Substitutions in a minibinder against an NAD-dependent epimerase/dehydratase protein

The target was an NAD-dependent epimerase/dehydratase domain-containing protein from Gilvibacter sp., possibly a single domain of it. Its site spanned helices, strands and loops, which a 64-residue minibinder met mainly with two helices and a strand. All structures and outcomes here came from model predictions rather than experiments.

Target sequence: MTSLFNVLELARKKLIKKVFWPSSISVFGDTSPKNNTDQFSIKEPLTVYGISKLSGESWCEYYNNTYGTDVRSIRFPGIISSKTLPGGGTTDYAVSIFYSFIKKEVFKCFLNKGTKLPMIYIEDALRSIWMLMKADKNNLRIKSSYNLSAFSFTPNELYLNLQKRFKNFKIFYESDYRQKIADSWPNKINDNYSRKDWGWKPKYSFDEMVEEMIKKVSNKLNNE

Starting binder sequence: MSDEEQYEAVKDELEDALLAEQALQDRVDALEHGGRFDVDDLARLMDKAAVVLVFNDDGDAVRL

Folding the sequences together gives this model.
Amino acid sequence: MTSLFNVLELARKKLIKKVFWPSSISVFGDTSPKNNTDQFSIKEPLTVYGISKLSGESWCEYYNNTYGTDVRSIRFPGIISSKTLPGGGTTDYAVSIFYSFIKKEVFKCFLNKGTKLPMIYIEDALRSIWMLMKADKNNLRIKSSYNLSAFSFTPNELYLNLQKRFKNFKIFYESDYRQKIADSWPNKINDNYSRKDWGWKPKYSFDEMVEEMIKKVSNKLNNE
Amino acid sequence: MSDEEQYEAVKDELEDALLAEQALQDRVDALEHGGRFDVDDLARLMDKAAVVLVFNDDGDAVRL
């Protein structure tokens, strides 16, 4: 939070012109509608990370409303990129499954097969920042953080998509603490304000993301 | 400099910053689950990895 305050103060003093600050779908929690989580849905985050991002959204809105400070923000869903090594994050299964797929190994999934989460391919995440920051400030109605949507899928849907390409690919489900976190998040995000205010539209579909990830992870592993 | 040239000049840094932010979330969530966390240490971790893209008075995109 300290770095956000320092940058907001620089912007308030007109030492910088505009700021982008990333929020997260983790601002939503168990009390939020899941199937079409709208821009103004109730936000009672489950985690410390979510609480911190929600607080930051409020500070962005305060500086916008009180000082006219131009700070813009997006609530990112799970970001899928081949540059990230598989880690322990709640959406990490959606990256690490590609490594198991290319290596032709059994994948152990830490979320239940039906756990639907919103996701975005990294190229669209980057493009969304650029589009929002180039937009006319006068068209931007949201001063806290914009909902952003690309696609949503379950571990089973991703597995079945990959299995079409290699029918012997196998998955094993054993949920852990991340399941409760995932269950508290939206299944599908309503991003109508982003579409209307700054023309947001994803370029990558679920299938196109899968194709890019297979290509990029395969190339990465072949060059080791 | 054109819009496309400005985007290409910052794109890789933006990608690294977004991925670092996601890794921060992963680490904070894991420490919280482990039951041994100092709220001040978690706040410091979150502060260090914050992604901020700024535009100067000329409209050029720069990263802090």
């Amino acid at each position: 939070m300290t770095s956000l305050f320092n940058v907001l103060e620089l912007a308030r003093k007109k030492l910088i012109k505009k700021v982008f600050w990333p929020s997260s779908i983790s601002v939503f929690g168990d009390t939020s509608p899941k199937n079409n989580t709208d821009q103004f849905s109730i936000k009672e985050p489950l985690t410390v990370y979510g609480i911190s991002k929600l607080s930051g959204e409020s500070w962005c809105e305060y500086y916008n409303n009180t000082y006219g400070t131009d700070v813009r923000s997006i609530r990112f869903p799970g970001i899928i990129s081949s540059k990230t090594l598989p880690g322990g994050g709640t959406t990490d299964y959606a990256v690490s499954i590609f490594y198991s797929f290319i290596k032709k190994e059994v994948f152990k999934c830490f979320l239940n097969k039906g756990t639907k989460l919103p996701m975005i391919y990294i190229e669209d995440a980057l493009r969304s920042i650029w589009m929002l920051m180039k937009a006319d400030k006068n068209n931007l109605r949201i001063k806290s953080s914009y909902n952003l949507s690309a696609f949503s899928f379950t571990p089973n849907e991703l597995y079945l998509n990959l299995q079409k390409r290699f029918k012997n690919f196998k998955i094993f489900y054993e949920s852990d603490y991340r399941q409760k976190i995932a269950d508290s998040w939206p299944n599908k995000i309503n991003d109508n304000y982003s579409r209307k205010d700054w023309g947001w539209k994803p370029k990558y579909s679920f299938d196109e993301m899968v194709e890019e990830m297979i290509k990029k992870v395969s190339n990465k592993l072949n060059n080791e | 400099m054109s819009d496309e040239e400005q985007y290409e000049a910052v794109k890789d840094e933006l990608e690294d910053a977004l991925l670092a932010e996601q890794a921060l979330q992963d680490r904070v969530d894991a420490l919280e689950h482990g039951g041994r966390f100092d709220v001040d240490d978690l706040a410091r971790l979150m502060d260090k990895a914050a992604v901020v893209l700024v535009f100067n008075d000329d409209g050029d995109a720069v990263r802090l």

Each step applied several substitutions to the reference, meaning the best design so far, and was judged against it. Substitutions always refer to the binder.

Step 1 made D29E, V51I and V54M in the starting design. Binder D29, in the first helix, rested on target I181, loop residue V51 grazed target F20, W21 and P22, and V54, in the first strand, lay against target I16. The set was predicted to be neutral and was not kept. E29 formed hydrogen bonds to target T90 while the other two positions changed little. A hydrogen bond lost between binder E15 and target S81 may have offset the new ones.

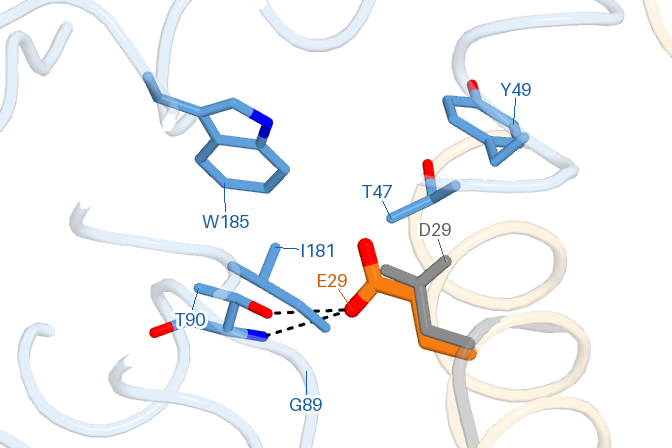
D29E near target T90 and I181, with the old side chain in gray, the new one in orange and target residues in blue. Each close-up shows one of several predicted models, with close polar atoms joined by dashes; only those that persist from model to model count as bonds in the text.

Step 2 combined D29E with L14M in the first helix and A50S in a loop. Binder D29 still lay on target I181, while L14 and A50 only brushed target L126 and S3, respectively. The result was a predicted gain, and this design became the reference. M14 settled against target I129, E29 hydrogen-bonded to target T90, and S50 to target W21 and K53. A longer nonpolar chain and an added hydroxyl plausibly made use of two loosely engaged positions, although no single substitution could be credited.

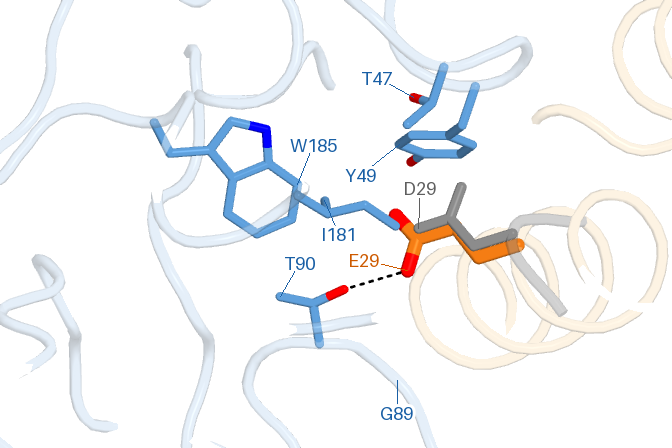
D29E among target T47, Y49, T90 and I181.

Step 3 introduced L19I, E21F and K48N. In the first helix, L19 touched target K83 and T84, and E21 lay against target P22 and Y49, with a hydrogen bond to that tyrosine and a salt bridge to target K53. K48, in the second helix, skimmed target T2. The combination was predicted to be deleterious. F21 reached target F76 and I79 but could make neither polar bond, and I19 lost target T84. The added nonpolar contact probably did not repay the loss of a well-paired carboxylate.

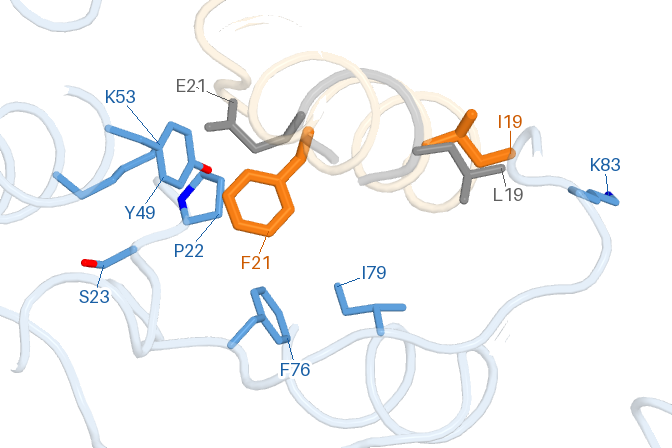
E21F and L19I with target P22, Y49, K53, F76 and K83.

Step 4 tried V10A and A20R in the first helix and D60V in the second strand. Only V10 had a steady partner, target W130. These changes were predicted to be beneficial and were carried forward into a new reference. A10 still touched the tryptophan, and binder M14 now reached it too, while R20 and V60 made no lasting target contact. The smaller alanine may have let the helix settle around the ring, but the contacts did not clearly explain the gain.

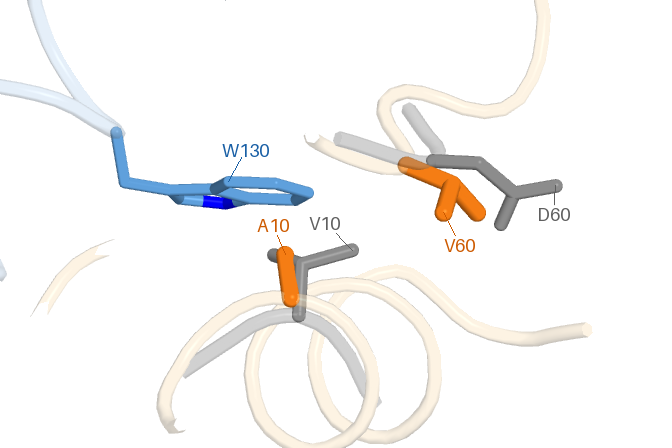
V10A and D60V, shown with target W130.

Step 5 brought together D26A, V54M and D57G. Binder D26, in the first helix, lay on target G89, V54 on target I16, and loop residue D57 formed a salt bridge with target K17. The changes were predicted to be tolerated, with no advantage, so the reference stood. A26 shifted to target G87 and G88, M54 added target V7, and G57 gave up the salt bridge. Either these contacts mattered little or their effects cancelled.

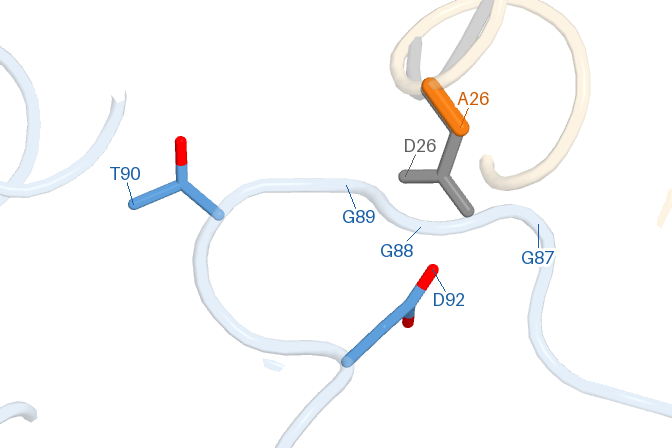
D26A beside target G87, G88 and G89.

Step 6 made D16R, E21D and A49V. Binder D16 and A49, in the first and second helices, had no steady target partners, whereas E21 engaged target P22, Y49 and K53. A predicted loss followed. D21 kept the hydrogen bond and salt bridge but no longer nestled against target Y49, and binder S50 lost its bond to target K53. The shorter acid may have fitted less well, though R16 and V49 could have acted without touching the target.

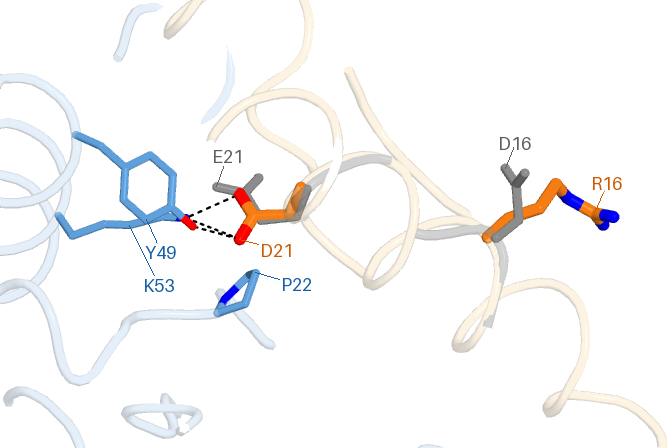
E21D and D16R, shown with target P22, Y49 and K53.

Step 7 paired E21D and A49V with D26A, altering the glutamate at target Y49 and K53, an alanine outside the interface, and the aspartate on target G89. This too was predicted to be damaging. D21 again held both polar bonds, this time losing target P22, and A26 moved to target G87 and G88. The repeat suggested that length mattered as well as charge at position 21. However, A49V was present both times, and valine suits a helix less well than alanine.

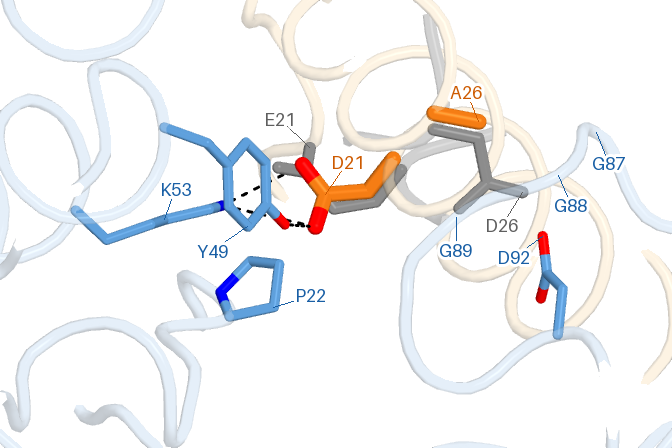
E21D and D26A with target P22, Y49, K53, G87 and G88.

Step 8 tested E21Y, D47T and V54Y. Binder E21 bonded to target Y49 and K53, D47 in the second helix hydrogen-bonded to target M1 and S3, and V54 touched target I16. The predicted loss was large. Y21 reached target F76, I79 and the S23 backbone but surrendered both original polar bonds, T47 scarcely met the target's N-terminus, and Y54 stayed on target I16. Disrupting two polar attachments together may explain why this fared so poorly.

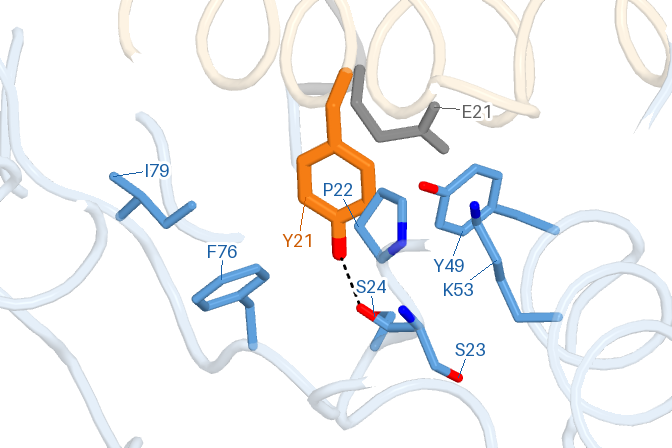
E21Y among target S23, Y49, K53, F76 and I79.

Step 9 introduced K11R, E29D and L42V. In the first helix, K11 paired with target E123 and leaned on target L126, and E29 bonded to target T90. L42, in the second helix, touched target V48. Together they were predicted to be deleterious. R11 kept its partners but brought its positive charge near target K83, D29 lost the hydrogen bond, and V42 retained its contact. Repulsion and the shorter reach of aspartate were both plausible causes.

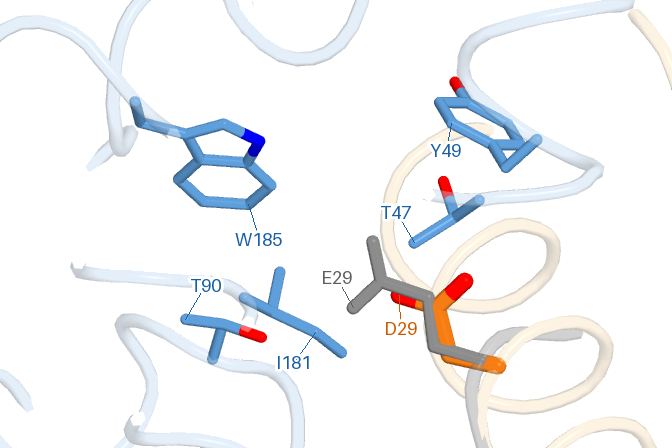
E29D near target T47, Y49 and T90.

Step 10 made E15K and Q25N in the first helix and F55I in the first strand. E15 formed a salt bridge with target K83, and Q25 rested on target Y49. F55 lay among target F20, I129, W130 and M133, its backbone bonded to that of target K18. The set was predicted to be strongly damaging. Of those partners I55 kept only M133, while N25 stayed on its tyrosine. K15 found target E123 but sat near the like charge of target K83. Both the missing ring and the charge reversal may have contributed.

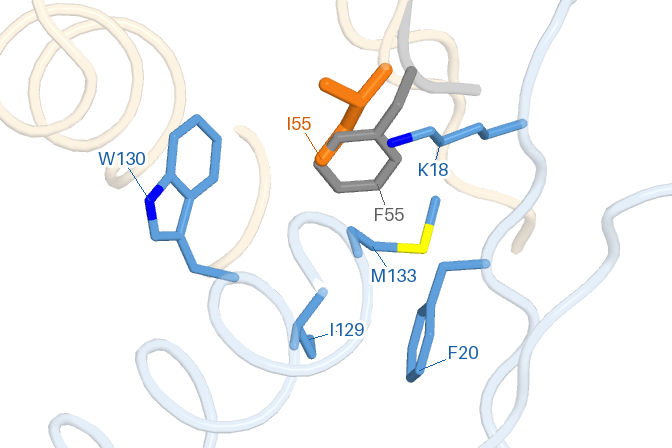
F55I among target K18, F20, I129, W130 and M133.

Step 11 combined F55I with E32K and L64K. Besides the phenylalanine's nonpolar cluster, this involved first-helix E32, which touched target T47 and bonded to the backbone of target V48, and C-terminal L64, which lay on target V7. Again there was a large predicted loss. I55 retained only target M133, both lysines made just glancing contact, and binder A10 and M14 left target W130, as they had in step 10. The phenylalanine ring therefore seemed to support neighboring contacts too.

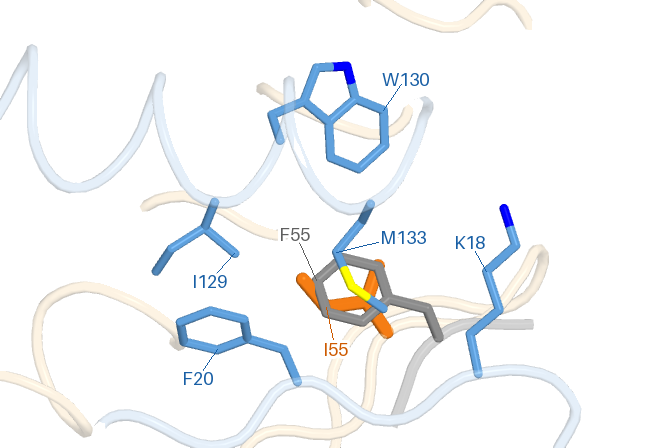
F55I with target F20, W130 and M133.

Step 12 tried E29D, M46L and V52P. Binder E29 bonded to target T90, M46 in the second helix lay against target Y49 and S52, and loop residue V52 touched target L4 and V7. The variant was predicted to be damaging. D29 again lost its bond and L46 lost target Y49, although P52 added target V19 and W21. Reduced reach at positions 29 and 46 may have outweighed those additions, or proline may have strained the loop.

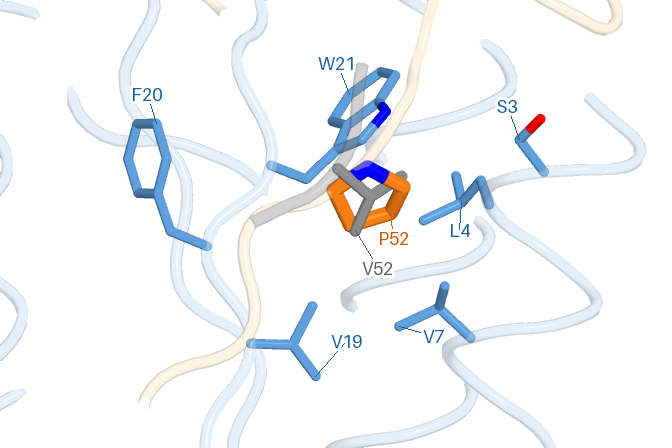
V52P among target L4, V7, V19 and W21.

Step 13 applied E15L, L19Y and F55L. Binder E15 and L19 both touched target K83, the former through a salt bridge, and F55 spanned target F20, I129, W130 and M133. The outcome was a steep predicted loss. L15 could not form the salt bridge, and Y19 moved to target T84. L55 kept target W130 and M133 but lost the other two and the backbone bond. Leucine apparently could not stand in for a flat ring, though the lost charge pair clouded that reading.

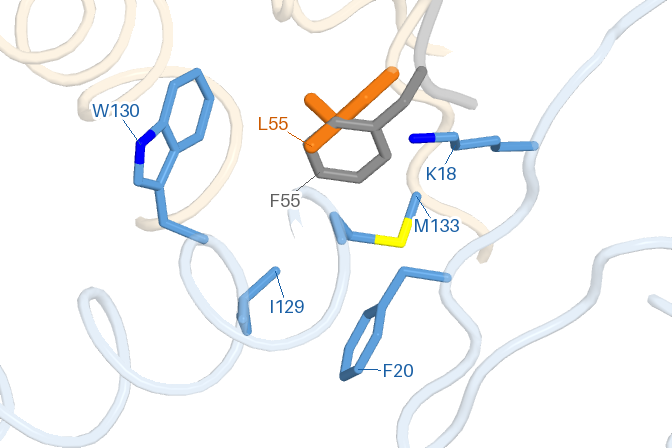
F55L beside target K18, F20, I129, W130 and M133.

Step 14 made L42I, F55M and L64R, at positions that touched target V48, the cluster around target W130, and target V7, respectively. These were predicted to be highly deleterious. I42 kept its contact, but R64 left target V7. M55 preserved the backbone bond to target K18 yet missed target F20 and I129. Every replacement at position 55 had lost those two contacts, suggesting that they mattered, although none was tested alone.

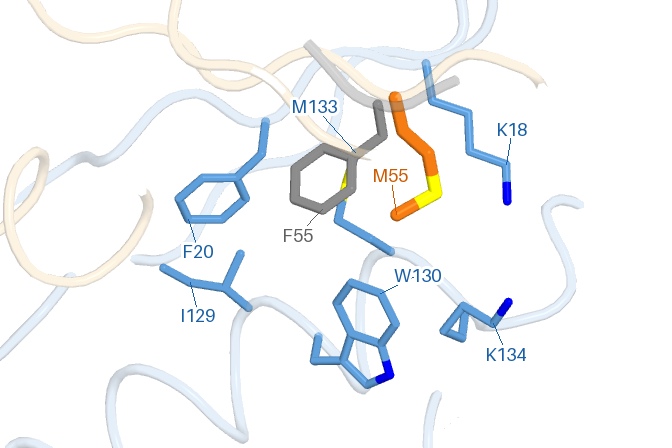
F55M among target K18, F20, I129, W130 and M133.

Step 15 introduced L18D, D26E and L64R. Binder L18, in the first helix, nestled among target F76, I79, A125 and I129, while D26 touched target G89 and L64 target V7. The set was predicted to be severely damaging. The binder could not be placed on the target with confidence, so no new contacts could be read. The likeliest cause was the cost of putting a charged aspartate into a nonpolar pocket.

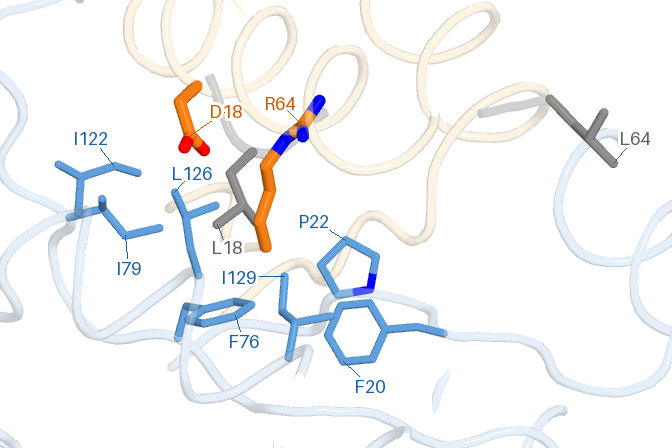
L18D and L64R laid onto the earlier design's pose, with target F76, I79 and I129.

Step 16 combined Q6Y, D57N and L64R. Binder Q6, early in the first helix, lay on target W130 and hydrogen-bonded to target K134, D57 paired with target K17, and L64 touched target V7. This produced a predicted loss. Y6 kept only the tryptophan, N57 lost the salt bridge, and R64 again left its partner. Binder D3, A10 and M14 also lost contact with target W130, so the bulky tyrosine may have crowded that region.

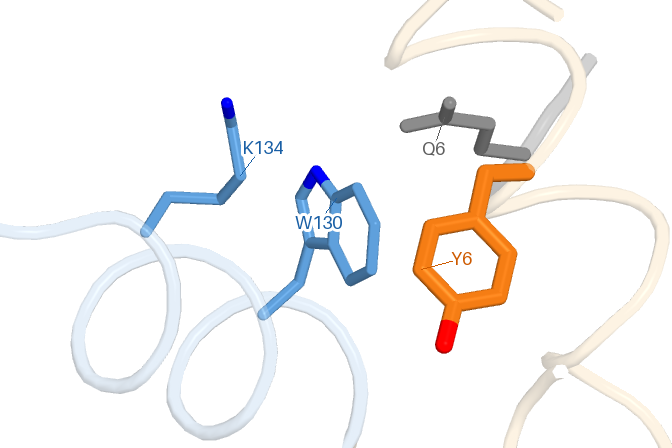
Q6Y beside target W130 and K134.

The best design overall was the reference established in step 4, carrying V10A, L14M, A20R, D29E, A50S and D60V. It represented a large predicted gain over the start, and its interface was modelled with confidence.

Final binder sequence: MSDEEQYEAAKDEMEDALLREQALQDRVEALEHGGRFDVDDLARLMDKASVVLVFNDDGVAVRL

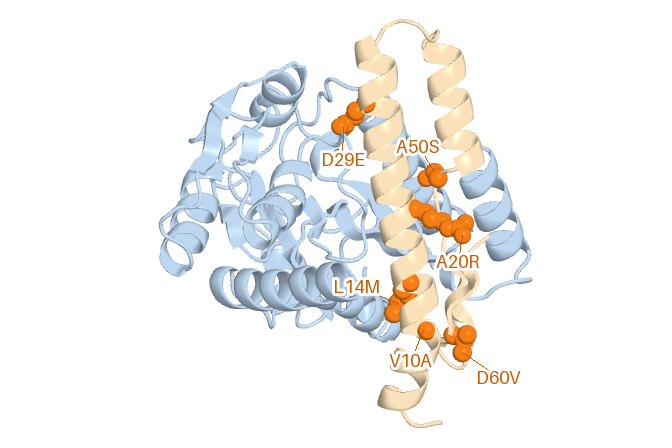
The whole final complex, with the target in pale blue, the binder in pale orange and side chains that differ from the start as orange spheres.

Because substitutions always came in groups, the preferences at each position remained inferences. The predictions favored a nonpolar center, with leucine at binder position 18 against target F76 and I79, and phenylalanine at 55 reaching target F20 and I129 from a strand paired with the target's own. Nearby, the best design had a small residue at 10 and methionine at 14 against target W130, and it kept leucine at 64 on target V7.

Around that center, they favored polar groups able to reach their partners: glutamate at 21 for target Y49 and K53, at 15 for target K83 and at 29 for target T90, with aspartate at 47 and serine at 50 by the target's N-terminus. Binder positions 26, 51, 54 and 57 appeared more forgiving. The predictions disfavored designs that put charge at 18 or 64, removed the ring at 55, placed an aromatic at 21, shortened the acids at 21 or 29, or brought positive charge near target K83.